Client: The target is a sulfhydryl oxidase from Aegilops tauschii subsp. strangulata, possibly a single domain: MDTKVAPLTKEEVGRATWMLLHTIAAQFPDEPTRQQKRDAKELMALLSRIYPCKECAEHFKEVLKANPVQAGSQAEFSQWLCYVHNVVNRRSKRGEPKQIL

The starting antibody Fv, numbered sequentially along each chain, is: VH: QVQLQQSGAELVKPGASVKLSCKASGYTFTSDLIYWVKQRPGQGLEWIGEILLSNGDTNFNEKFKSKATLTVDKSSSTAYMQLSSLTSEDSAVYYCTREPLGAYWGQGTLVTVSA VL: DIQMTQSPASLSVSVGETVTITCRASENVLFVLAWYQQKQGKSPQLLVYASNNLADGVPSRFSGSGSGTQYSLKINSLQSEDFGSYYCQHTFRDPRTFGGGTKLEIK

What is the site like?

Consultant: It is mostly helical, running from acidic target residues E55, E58 and E62, past A66, P68 and the aromatic W80 and Y83, to basic R90 and R91. All structures and binding effects here are computed, with no experimental measurements behind them. Each round is compared with the parent sequence, the best design so far.

Client: Take light-chain R96L. This CDR-L3 arginine sits near the target's like-charged R90.

Consultant: Predicted binding is reduced. Leucine removes the like charge but makes no steady target contact, so relieving repulsion alone is apparently not enough.

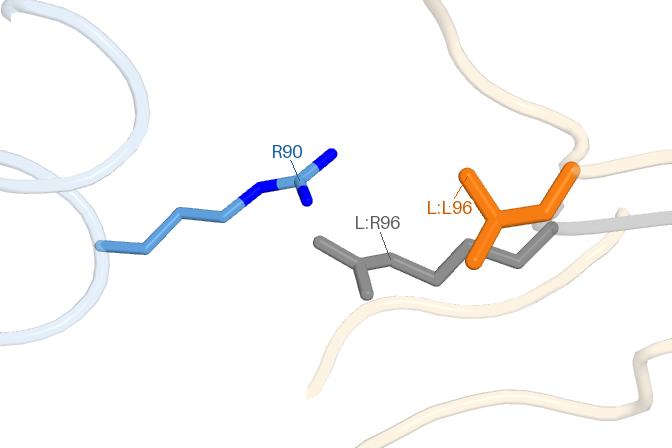
Light-chain R96L beside target R90, with the old side chain gray, the new one orange and target residues blue. Only one of the repeated predictions is pictured each time, with dashes for its possible hydrogen bonds; the discussion ignores those that don't recur across predictions.

Client: What about heavy-chain N59Q in CDR-H2, where asparagine only grazes target R90?

Consultant: Predicted binding is essentially unchanged. Glutamine brushes target R94 instead, trading one marginal contact for another.

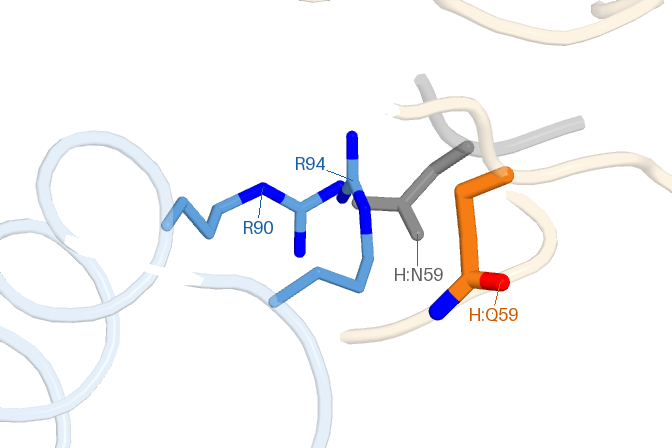
Heavy-chain N59Q with target R90 and R94.

Client: And light-chain S51A? That CDR-L2 serine has no steady target contact.

Consultant: The variant is predicted to bind about as well. Alanine also stays clear of the target, though light-chain L30 gains packing on target W80.

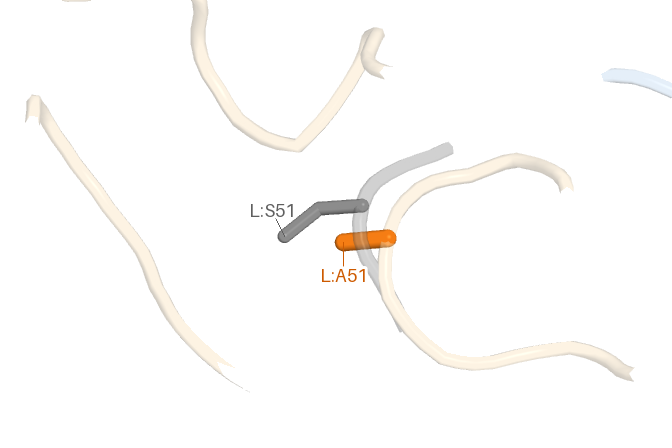
Light-chain S51A, with no target residue close enough to draw.

Client: Heavy-chain S31Y replaces a CDR-H1 serine that lightly touches target H59 and R91.

Consultant: That leaves predicted binding about level. Tyrosine packs on target E55 and R91 and hydrogen-bonds to R91 through its own backbone. The contacts don't explain why this brings no gain.

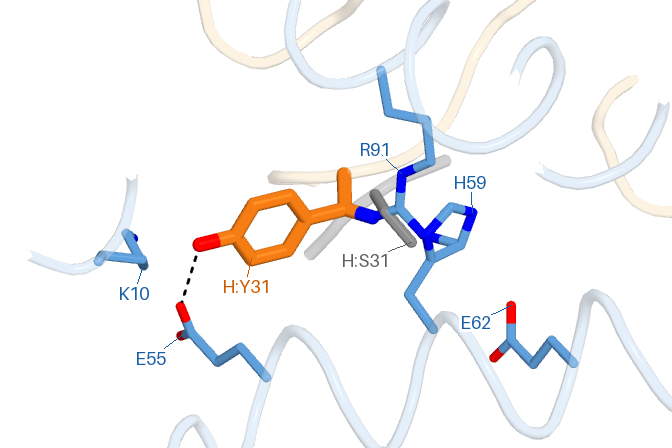
Heavy-chain S31Y among target E55, H59, E62 and R91.

Client: How about heavy-chain L52I, where the CDR-H2 leucine lies against target R91?

Consultant: Again, predicted binding is unchanged. Isoleucine keeps that packing, probably because it offers a similar hydrophobic surface. The starting design remains the parent sequence.

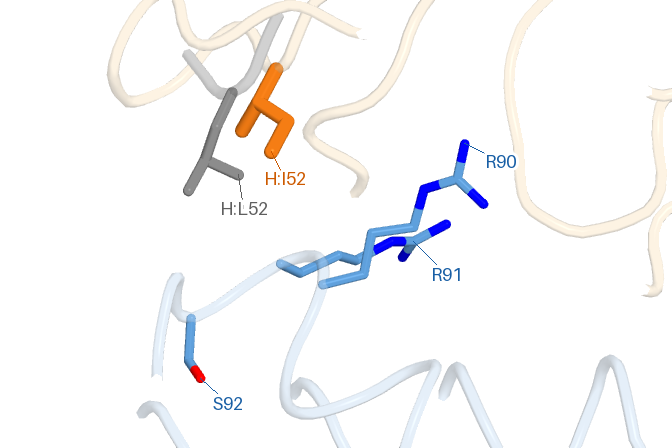
Heavy-chain L52I near target R90, R91 and S92.

Client: Now heavy-chain D32F comes with light-chain V32P, D94S and R96W. Heavy-chain D32, in CDR-H1, has no steady contact. Light-chain V32, in CDR-L1, packs on target Y83, while light-chain D94 salt-bridges target R90 and R96 sits near it.

Consultant: This combination is predicted to bind more tightly and becomes the parent sequence. Phenylalanine packs on target H59 and E62, proline keeps the Y83 contact, and tryptophan packs on R90, though serine loses the salt bridge. Heavy-chain T28, T30 and E99 gain hydrogen bonds to target E58, E55 and H59, respectively. Replacing charges that face like charges with aromatic rings plausibly helps, but this round cannot credit any single edit.

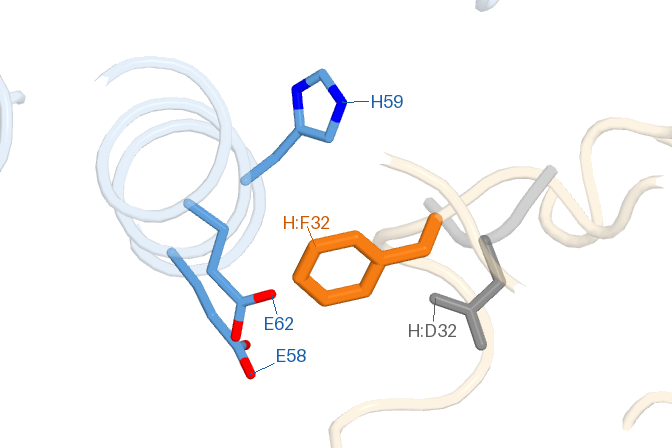
Heavy-chain D32F against target E58, H59 and E62.

Client: Consider heavy-chain L33S and E50G with light-chain P32I and F92R. Heavy-chain L33 packs on target R90 and E50 grazes it, while both light-chain residues rest on target Y83.

Consultant: Predicted binding is greatly reduced. No reliable bound arrangement emerges, so new contacts cannot be read. Disturbing the packing around both R90 and Y83 may be too much at once.

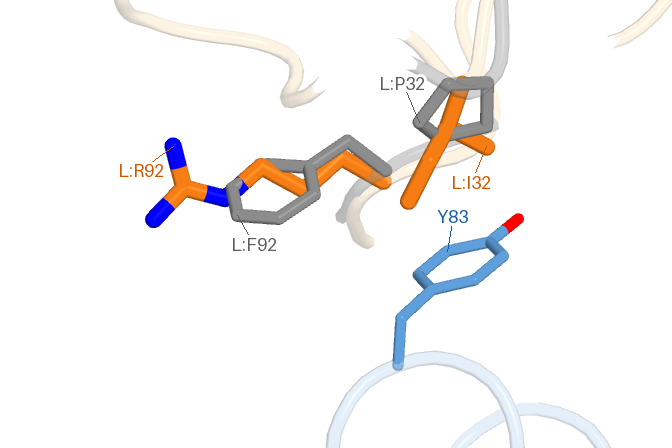
Light-chain P32I and F92R overlaid on the parent sequence's pose, beside target Y83.

Client: What does light-chain N53D do? The CDR-L2 asparagine just reaches target P68.

Consultant: It is predicted to bind more weakly and is dropped. Aspartate grazes P68 similarly, so the contacts offer no explanation, though an unpartnered charge may be costly to shield from water.

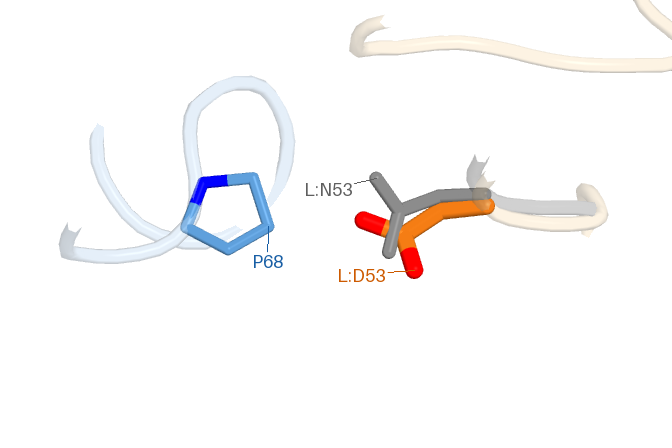
Light-chain N53D near target P68.

Client: Here are heavy-chain S31N and L52M with light-chain L30H and A50Y. Heavy-chain S31 brushes target E55, E58, H59 and R91, and L52 packs on R91. Light-chain L30 packs on target Q79, and A50 skims target A66 and P68.

Consultant: Predicted binding is reduced, so the parent sequence stays. Asparagine hydrogen-bonds to target R91 and the E55 backbone, methionine keeps the R91 packing, and tyrosine lies against target N67, P68, Q70 and Y83. However, histidine only grazes Q79, heavy-chain T28 and T30 lose their hydrogen bonds, and light-chain F31 leaves target W80. The new contacts may come at the expense of the existing fit.

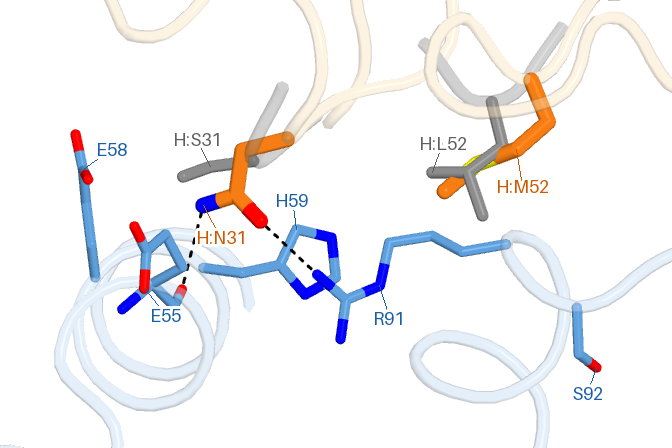
Heavy-chain S31N and L52M with target E55, E58, H59, R91 and S92.

Client: And light-chain Y49S? This framework tyrosine packs on target A66 and P68.

Consultant: Predicted binding is improved, and the edit is carried forward. Serine still packs on A66 and hydrogen-bonds to its backbone. Light-chain N53 now packs on P68 and hydrogen-bonds to the backbone of target K65. The smaller side chain probably lets this region settle against the helix end.

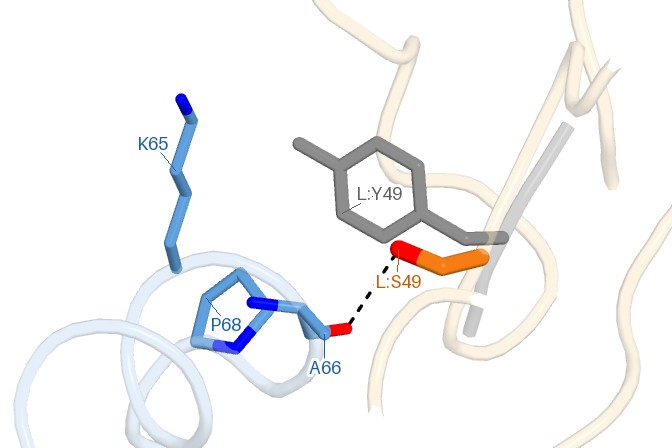
Light-chain Y49S with target K65, A66 and P68.

Client: Light-chain P32T changes the proline resting on target Y83.

Consultant: With predicted binding about the same, proline stays. Threonine also packs on Y83, and heavy-chain L33 gains contact with target R91. A compact side chain seems sufficient here.

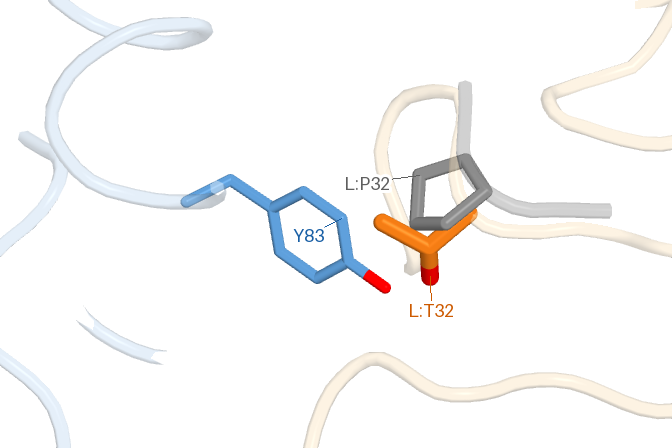
Light-chain P32T against target Y83.

Client: What about heavy-chain F32N? The phenylalanine covers target E58, H59 and E62.

Consultant: This variant is predicted to bind more weakly, so phenylalanine is retained. Asparagine makes no steady contact, and heavy-chain T28 loses its hydrogen bond to E58. Aspartate also lacked contact here, suggesting that the ring provides reach and surface that short polar side chains cannot.

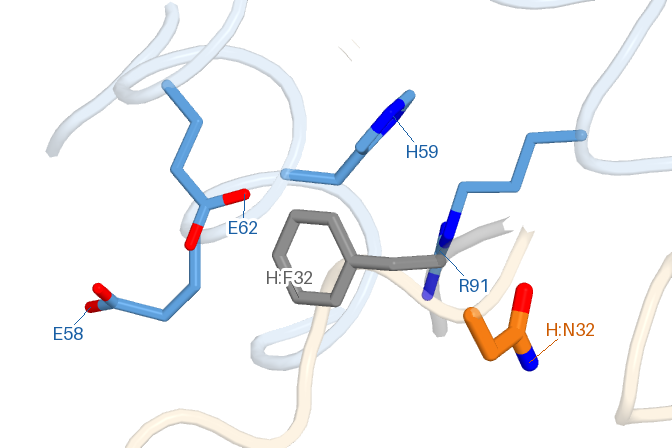
Heavy-chain F32N with target E58, H59, E62 and R91.

Client: Light-chain S94D restores the original aspartate, where serine has no steady target contact.

Consultant: Predicted binding is improved, giving a new parent sequence. The salt bridge to target R90 returns and heavy-chain L33 gains packing on target R91, although heavy-chain Y35 loses a hydrogen bond to R90. Charge pairing is the likely benefit, and the earlier combination probably gained despite D94S.

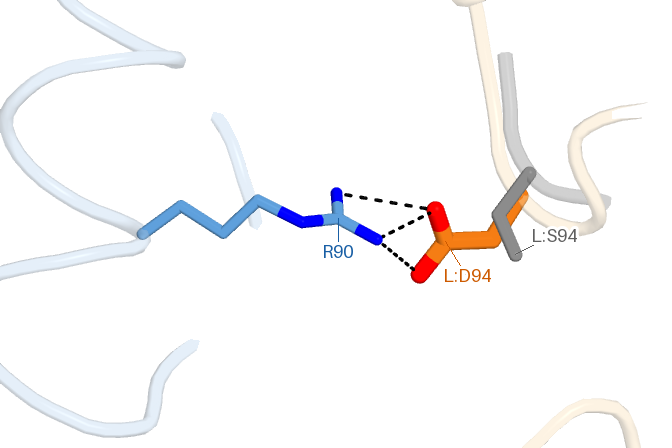
Light-chain S94D beside target R90.

Client: Take heavy-chain S31R and E99I with light-chain F31L and S49F. Heavy-chain S31 hydrogen-bonds through its backbone to target R91, and E99, in CDR-H3, to target H59. Light-chain F31 packs on target W80 and Y83, and S49 bonds to the target's A66 backbone.

Consultant: The set is predicted to bind far more weakly and is discarded. The model finds no dependable docking. Lost side-chain hydrogen bonds, arginine near R91 and renewed bulk beside A66 could each contribute.

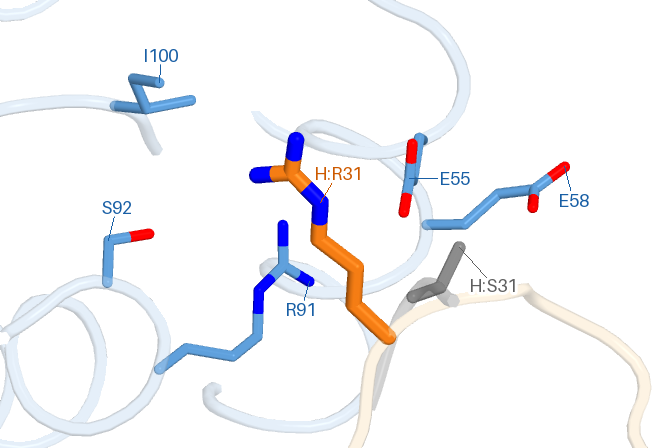
Heavy-chain S31R with target E55, E58, R91, S92 and I100.

Client: And heavy-chain L52Q and Y104S with light-chain L30H and F31E? Heavy-chain L52 packs on target R91, S92 and K93, and Y104 grazes target E62. Light-chain L30 brushes target Q79 and I100, and F31 lies against target W80 and Y83.

Consultant: Predicted binding is reduced, so these are not kept. Glutamine hydrogen-bonds to the target's R91 backbone, histidine to Q79 and glutamate to Q70, while heavy-chain P100 gains packing on target A66. But serine makes no steady contact, position 31 leaves the aromatic patch, and light-chain T91 loses its backbone hydrogen bond to Y83. The polar contacts seem not to repay the lost packing.

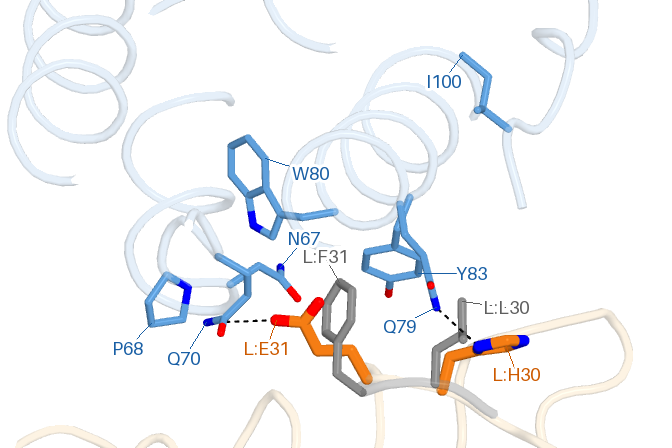
Light-chain F31E and L30H near target Q70, Q79, W80 and Y83.

Client: Which design is best overall?

Consultant: The one carrying heavy-chain D32F and light-chain V32P, Y49S and R96W, with light-chain D94 restored. Its interface is confidently modelled, and it is predicted to bind far more tightly than the start: VH: QVQLQQSGAELVKPGASVKLSCKASGYTFTSFLIYWVKQRPGQGLEWIGEILLSNGDTNFNEKFKSKATLTVDKSSSTAYMQLSSLTSEDSAVYYCTREPLGAYWGQGTLVTVSA VL: DIQMTQSPASLSVSVGETVTITCRASENVLFPLAWYQQKQGKSPQLLVSASNNLADGVPSRFSGSGSGTQYSLKINSLQSEDFGSYYCQHTFRDPWTFGGGTKLEIK

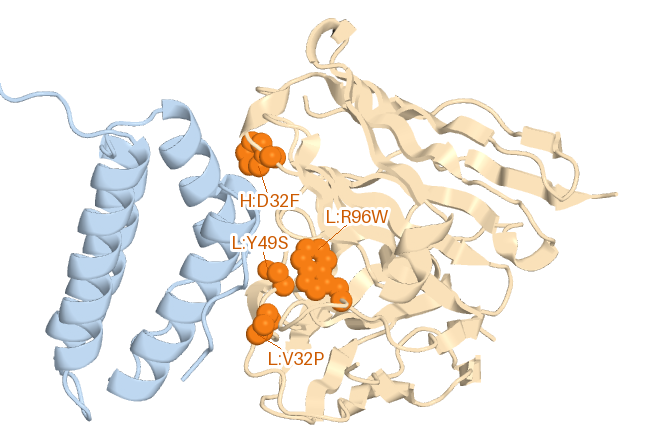
The final complex, with the target pale blue, the binder pale orange and side chains that differ from the start as orange spheres.

Client: So what does this target want from a binder?

Consultant: The predictions favor an aromatic ring at heavy-chain 32 against target E58, H59 and E62, an acid at light-chain 94 pairing with target R90, and a small hydrogen-bonding residue at light-chain 49 beside target A66.

Other contacts are less well isolated. Around target R90 and R91, the model places heavy-chain L33, E50 and L52 and light-chain W96. Light-chain F31 covers target W80 and Y83, with T91 and a compact residue at 32 also meeting Y83. Heavy-chain R98 and E99 engage target E62 and H59, and light-chain D56 pairs with target K65.

The predictions disfavor short polar residues at heavy-chain 32, aspartate at light-chain 53, leucine at light-chain 96, and sets of edits that give up established packing, even when they add hydrogen bonds.